User: My target is an ArsR family transcriptional regulator from Methanosarcinaceae.

Target sequence: MTEGIDELDAYFAQREEPSEERTVKQEHIMMEKIAINPARRKILRIVGIYGKSPEQLKEESELSDFFFKYHMDLLLGENILKLEEGTYRLTKIGIGMHDSVC

Starting nanobody: EVQLVESGGGLVQPGGSLRLSCAASGRTIDNYLMAWYRQAPGKGRELVAGIIGERYTKYADSVKGRFTISRDNAKNTLYLQMNSLRPEDTAVYYCAAVNISDVVTGGFKPDHYDYWGQGTLVTVSS

Co-folded model of the target and the binder:
Amino acid sequence: MTEGIDELDAYFAQREEPSEERTVKQEHIMMEKIAINPARRKILRIVGIYGKSPEQLKEESELSDFFFKYHMDLLLGENILKLEEGTYRLTKIGIGMHDSVC
Amino acid sequence: EVQLVESGGGLVQPGGSLRLSCAASGRTIDNYLMAWYRQAPGKGRELVAGIIGERYTKYADSVKGRFTISRDNAKNTLYLQMNSLRPEDTAVYYCAAVNISDVVTGGFKPDHYDYWGQGTLVTVSS
Repeated sequence: MTEGIDELDAYFAQREEPSEERTVKQEHIMMEKIAINPARRKILRIVGIYGKSPEQLKEESELSDFFFKYHMDLLLGENILKLEEGTYRLTKIGIGMHDSVC
Repeated sequence: EVQLVESGGGLVQPGGSLRLSCAASGRTIDNYLMAWYRQAPGKGRELVAGIIGERYTKYADSVKGRFTISRDNAKNTLYLQMNSLRPEDTAVYYCAAVNISDVVTGGFKPDHYDYWGQGTLVTVSS
């Protein structure tokens, strides 16, 4: 899975917008690869089922601005997190992912 | 294994331009945080610019607006376009790479990179 994580991260770093429909199998593989990254797992754990403010999430993640933006853009872009009334929250997909890794 | 080879350095007058290239081989650079560092005589290596993918870029304050980092995935090559060069830009410029999955907390410390090129000398002088 280590090689798969590398390729998935590169894919998301280069993607400007989702434009390709994915099969059910491809979606499952992608979500597993998203979940295995340690920084993204930590973000999901911090957000939890109650949500977290942007300032607290940034601080508790211990990520620099650069890496925080990279991981958050990925989680928001794949609808794993949402920003709702100034609070980051898990989506339905995000809750499933959080429960499987946390 | 990734091998990195820099090119494009040389002597240039103040106000001039140079384009550095870093050719990567062994693996594609798609999965990597890539960066340019520079080292002036008697000093440590300092970040010039970093990039993830095509659009997540970071620049040292001293080069913002003058330098542009970019990459060409088809050529597996990282670039640094350097404009409005100044004498204080004189340094050996290094290309560096680390797998983005190995960057857990973030940061641009030189000891976090797995691969380094040999460097290319840039001299800005009258």

How does the nanobody sit?

Model: Its CDR loops gather around a target helix bearing Phe66, Phe67 and Tyr70. Numbered sequentially, without an antibody scheme, binder Leu33, Ile52, Tyr56, Lys58, Ile100, Val103 and Phe108 cover this aromatic patch. Binder Tyr56 also hydrogen-bonds to target Asp73. All structures and binding changes here are computed predictions, not observations.

User: What does the first trial, G106R in CDR3, do?

Model: It is predicted to destabilize the complex. Binder Gly106 grazes target Leu63 and Phe67, and the arginine variant has no reliable pose, perhaps for lack of room. The start remains the working design.

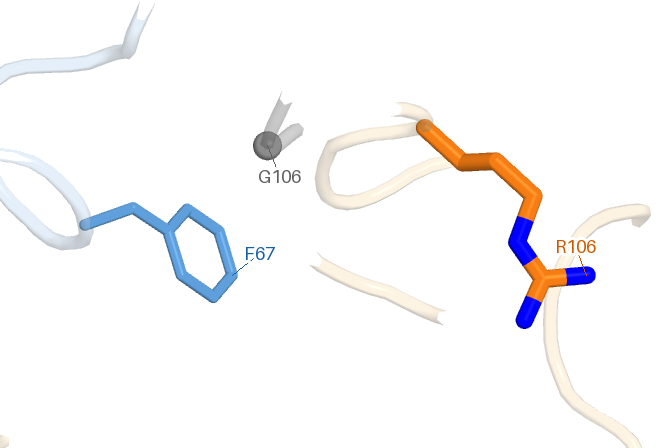
G106R overlaid on the earlier pose near target Phe67, with the old side chain gray, the new orange and target residues blue. In every panel, a dashed line is a polar contact in that particular model; the text counts only contacts that most of the models share.

User: And N31Y in CDR1 with V104R in CDR3?

Model: The pair comes out behind in the prediction. Binder Asn31 rests against target Asp6, and binder Val104 against target Pro38. The variant's placement is uncertain, and either larger side chain could be responsible.

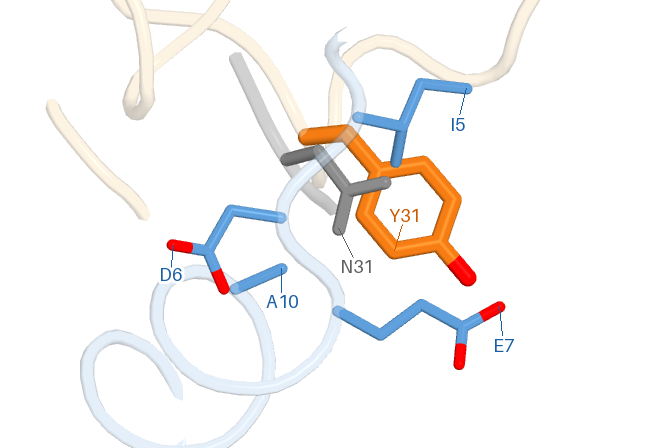
N31Y with target Ile5, Asp6, Glu7 and Ala10.

User: What about L33I in CDR1 and I52W in CDR2?

Model: This is expected to be a weaker binder. Both original residues touch target Phe67, and binder Ile52 also reaches target Phe66 and Tyr70. No dependable pose emerges; altered branching or tryptophan's bulk may spoil the fit.

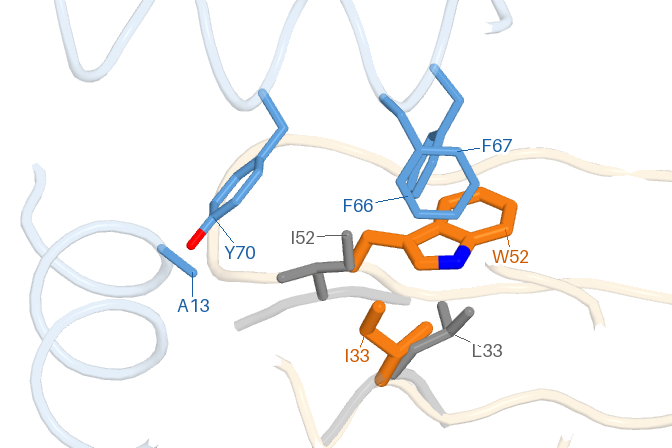
I52W and L33I on the earlier pose, with target Ala13, Phe66, Phe67 and Tyr70.

User: T57Y in CDR2 with S101R in CDR3?

Model: The modelled interaction gets weaker. Binder Thr57 only brushes target Phe66, as binder Ser101 does target Asp9 and Asn37. The bulkier variant cannot be placed reliably, leaving the cause open.

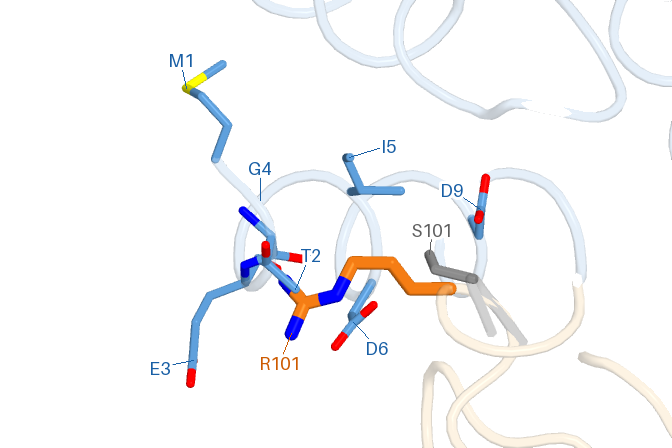
S101R on the earlier pose, near target Ile5, Asp6 and Asp9.

User: How does Y56N in CDR2 fare?

Model: It is expected to reduce affinity. Binder Tyr56 lies against target Ala13, Phe66 and Tyr70 while bonding to Asp73. Asparagine is probably too short to do both jobs, though its pose is uncertain.

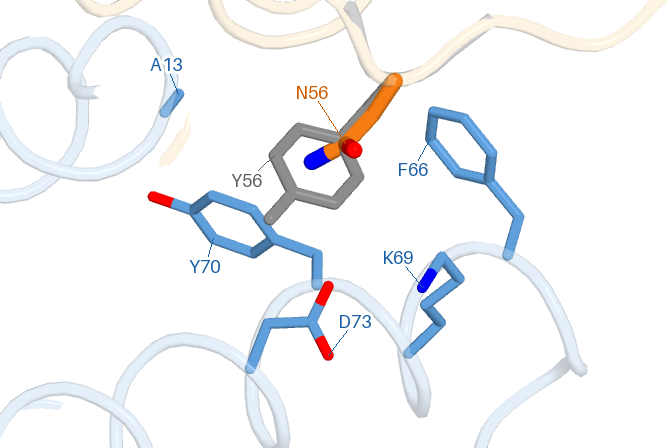
Y56N on the earlier pose, with target Ala13, Phe66, Tyr70 and Asp73.

User: What happens with S101D?

Model: It is predicted to stabilize the complex greatly. The pose shifts, and where serine made glancing contact, binder Asp101 packs against target Asn37 and hydrogen-bonds to it. A short carboxylate accepts hydrogen bonds well, which plausibly suits this loop residue. S101D enters the working design.

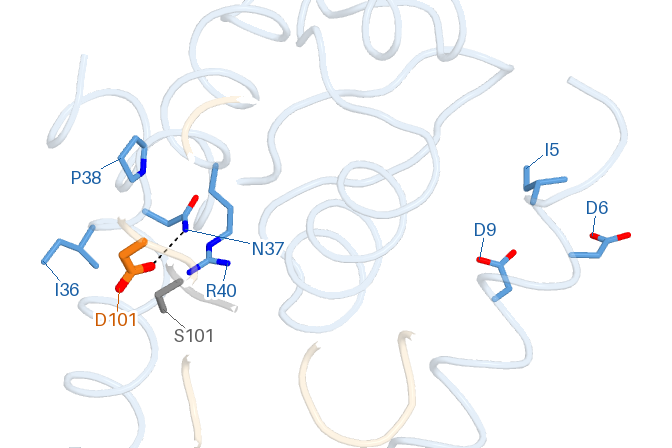
S101D with target Asp9, Ile36, Asn37, Pro38 and Arg40.

User: And H112E with Y113F, further along CDR3?

Model: They come out ahead in the prediction and are both kept. Neither position steadily touches the target, before or after, so the effect looks indirect. In the shifted pose, the backbones of binder Thr105 and Gly106 gain hydrogen bonds to target Ser64, while binder Leu33 and Phe108 leave target Phe67.

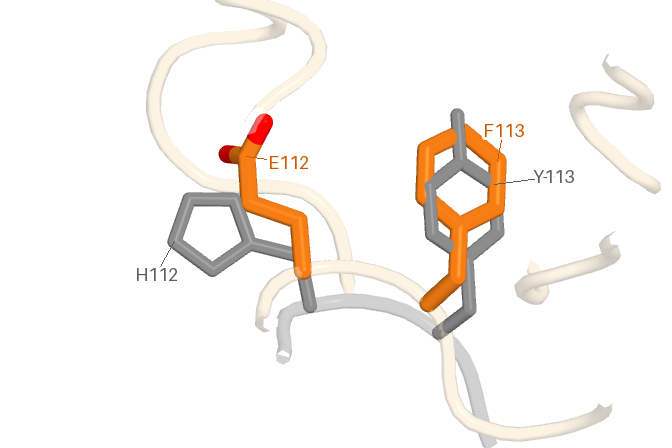
H112E and Y113F, with no target residue near enough to draw.

User: What about D101Y and V103I in that loop?

Model: The modelled interaction gets much weaker. Binder Tyr101 lies against target Ile5, Ile36, Asn37 and Pro38, but the hydrogen bonds to Asn37 from binder Asp101 and the Ile100 backbone vanish. Binder position 103 still meets target Phe67. The pose shifts and adds contacts elsewhere, apparently without compensating.

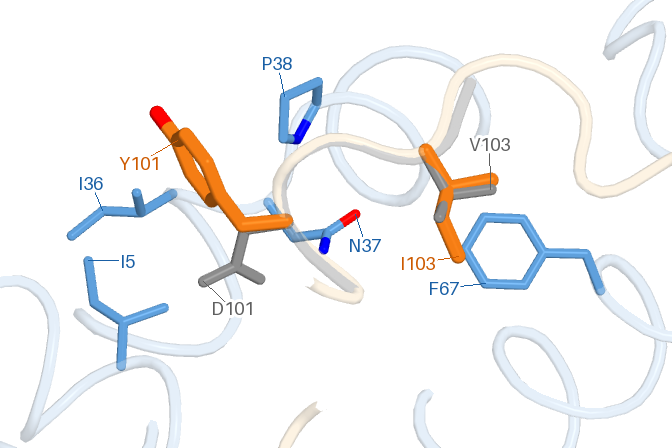
D101Y and V103I with target Ile36, Asn37, Pro38 and Phe67, the old binder overlaid on the new pose.

User: F108W, also in CDR3?

Model: It is predicted to destabilize the complex. Tryptophan contacts target Phe66 as phenylalanine does, and binder Leu33 regains target Phe67 as the pose moves. These contacts don't explain the loss.

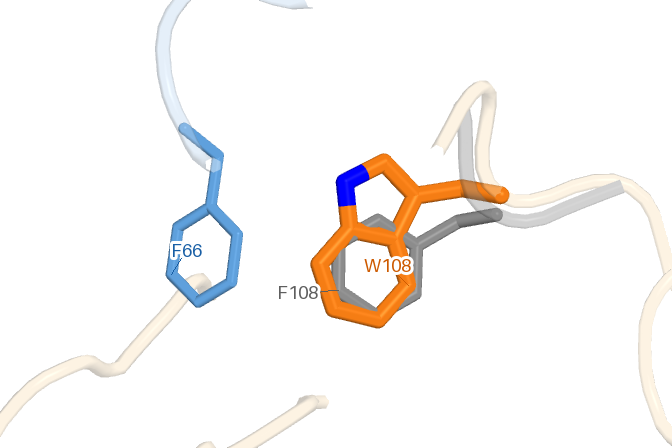
F108W beside target Phe66, the old binder overlaid on the new pose.

User: How about D101N with G106L?

Model: This is expected to be a far weaker binder. In the working design, binder Asp101 bonds to target Asn37, and binder Gly106 to target Ser64 through its backbone. The variant lacks a trustworthy pose; lost charge or added bulk could be why.

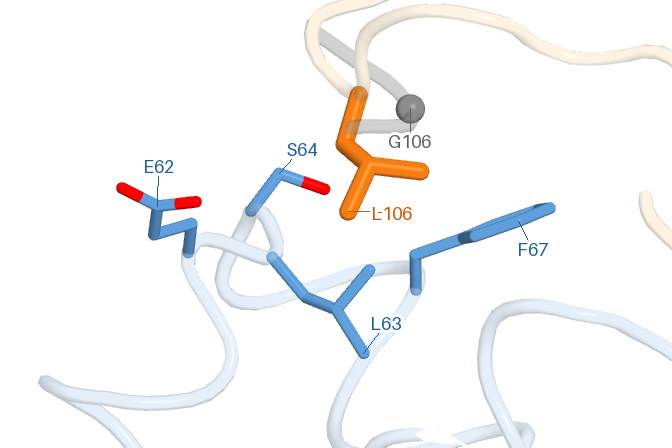
G106L on the earlier pose, with target Glu62, Leu63, Ser64 and Phe67.

User: G53D in CDR2 with G107S in CDR3?

Model: Together they are expected to enhance affinity, and both join the working design. Binder position 53 still has no steady contact, and 107 still skims target Ser64. The pose shifts, returning binder Leu33 to target Phe67. Replacing flexible glycines may steady the loops, but neither edit can be credited alone.

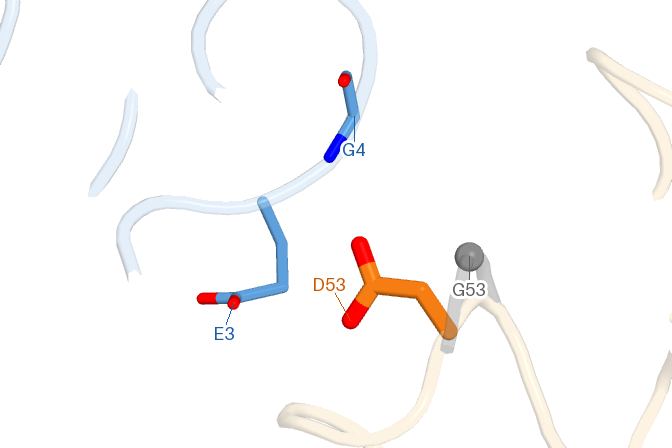
G53D near target Glu3 and Gly4, the old binder overlaid on the new pose.

User: What does F108I do?

Model: It comes out far behind in the prediction. Isoleucine still touches target Phe66, which suggests that hydrophobic contact alone is insufficient and a flat aromatic ring fits better.

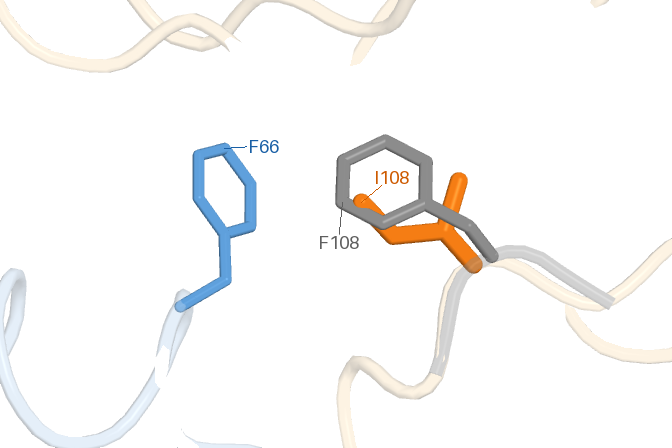
F108I beside target Phe66.

User: And I100T with T105M in CDR3?

Model: The modelled interaction gets weaker. Both positions keep their backbone hydrogen bonds, but the smaller, polar binder Thr100 loses isoleucine's packing against target Phe67. That may outweigh the contacts binder Val104 gains with target Pro38 and Ala39 in the shifted pose.

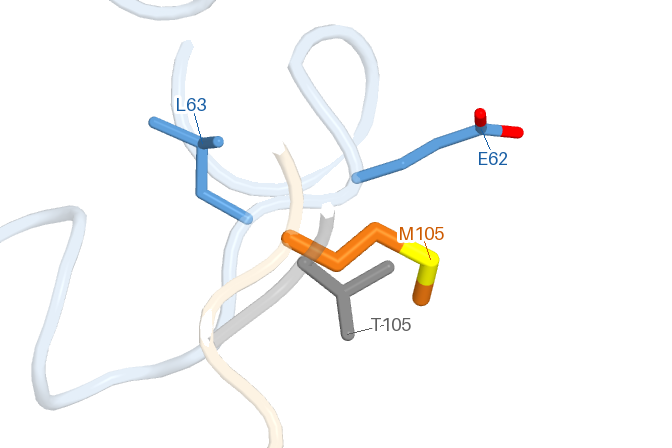
T105M near target Glu62 and Leu63.

User: What about S107N?

Model: Predicted affinity is essentially unchanged, so serine stays. Either polar residue only brushes target Ser64.

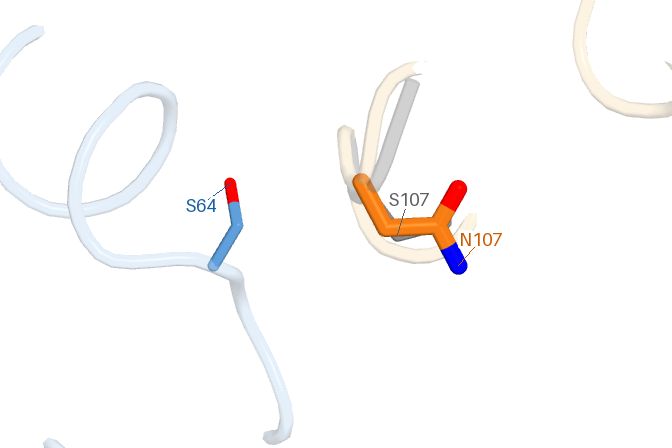
S107N beside target Ser64.

User: D53N with E54P in CDR2?

Model: They come out about level in the prediction and are not kept. The pose shifts, and binder Asn53 gains packing and a hydrogen bond with target Asp9, while binder position 54 still has no steady contact. An added hydrogen bond need not bring a net gain.

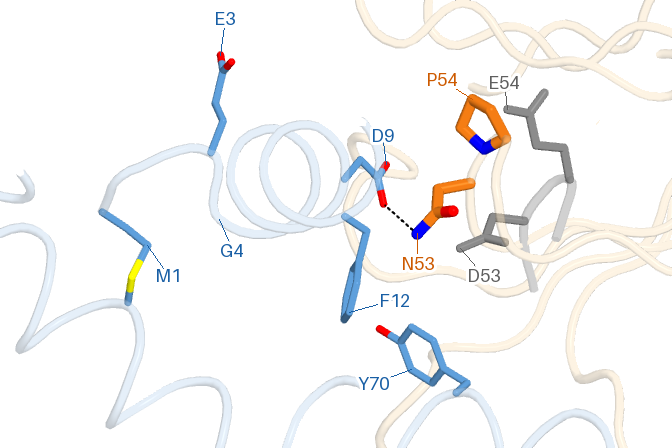
D53N and E54P with target Glu3, Asp9, Phe12 and Tyr70.

User: How does R55K in CDR2 do with F108V?

Model: The pair is expected to reduce affinity sharply. Neither arginine nor lysine at binder position 55 steadily engages the target here. Binder Val108 still meets target Phe66, but binder Tyr56 loses that contact. Given F108I, the missing ring is the likelier cause.

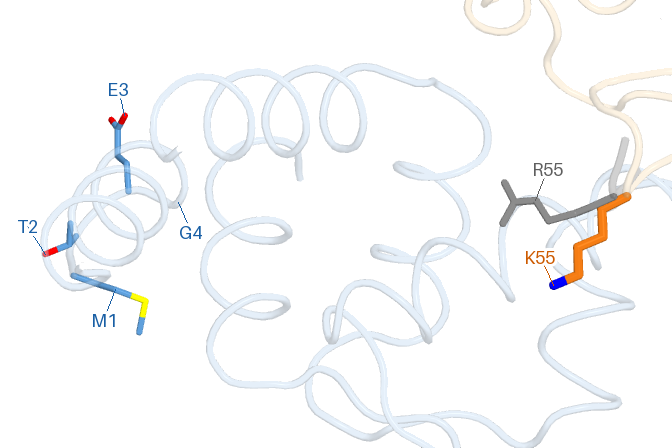
R55K near target Met1, Thr2, Glu3 and Gly4.

User: And R55E with G106Y?

Model: They are predicted to destabilize the complex severely. Binder Arg55 has no steady partner, whereas the Gly106 backbone bonds to target Ser64. Tyrosine may crowd that site, but with no reliable pose, the charge reversal cannot be excluded.

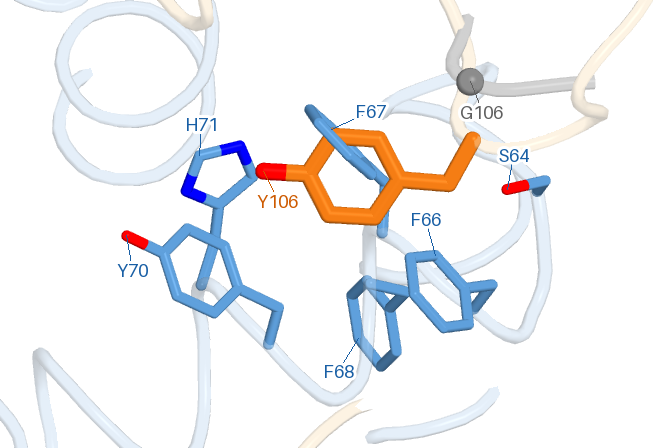
G106Y on the earlier pose, with target Ser64, Phe67, Tyr70 and His71.

User: What about D101N with G106S?

Model: This is expected to be a much weaker binder. The hydrogen bonds to target Asn37 and Ser64 survive, and binder Ser106 adds contact with target Phe67, so contacts don't explain it. Aspartate's charge or glycine's backbone freedom may matter; this trial cannot separate them.

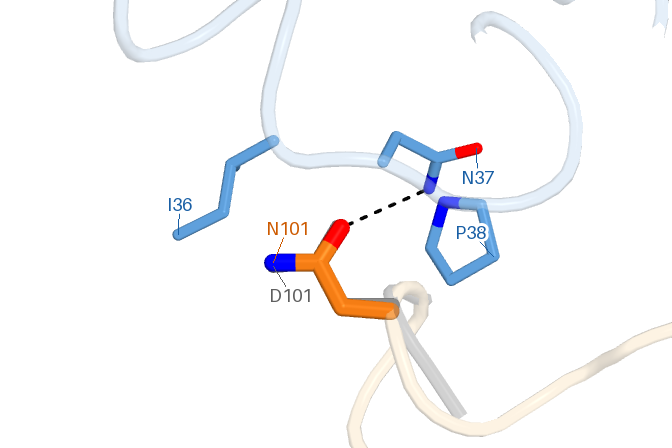
D101N with target Ile36, Asn37 and Pro38.

User: And T105Q?

Model: The modelled interaction holds about steady, and threonine stays. Binder position 105 bonds to target Ser64 through its backbone, which glutamine does too. Binder Leu33 gains contact with target Phe66 without evident benefit.

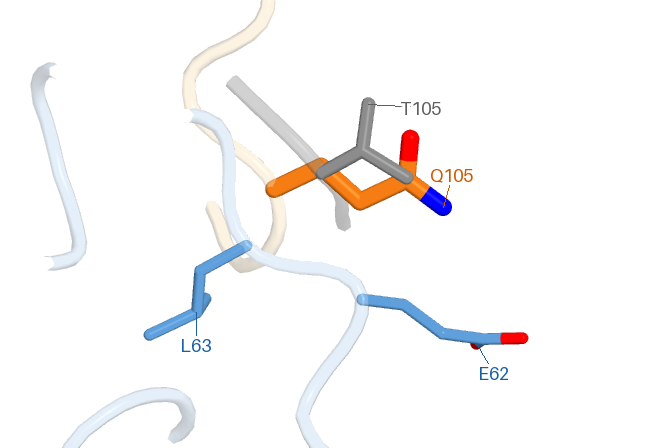
T105Q near target Glu62 and Leu63.

User: Which design is best overall?

Model: The working design carrying G53D, S101D, G107S, H112E and Y113F. It comes out far ahead of the start in the prediction, with a confidently modelled interface.

Its sequence: EVQLVESGGGLVQPGGSLRLSCAASGRTIDNYLMAWYRQAPGKGRELVAGIIDERYTKYADSVKGRFTISRDNAKNTLYLQMNSLRPEDTAVYYCAAVNIDDVVTGSFKPDEFDYWGQGTLVTVSS

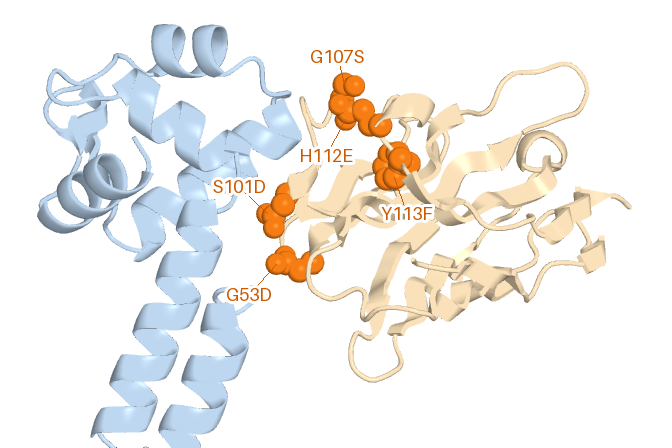
The whole final complex, target pale blue and binder pale orange, with side chains that differ from the start as orange spheres.

User: What does this target want from a binder?

Model: The predictions favor hydrophobic cover over target Phe66, Phe67 and Tyr70, supplied by binder Leu33, Ile52, Ile100, Val103 and the long Lys58 side chain. Single edits support aromatic rings at binder Phe108 and Tyr56, the latter also bonding to target Asp73.

Beside that patch, they favor hydrogen bonds to target loops: binder Asp101 and the Ile100 backbone with target Asn37, and the binder's Thr105 and Gly106 backbones with target Ser64. Binder positions 105 and 107 tolerate glutamine and asparagine, respectively.

In the binder, the predictions argue against enlarging or removing the Phe108 ring and against shortening Tyr56. Every variant replacing Gly106 or Asp101 also falls behind, although most of that evidence comes from paired edits.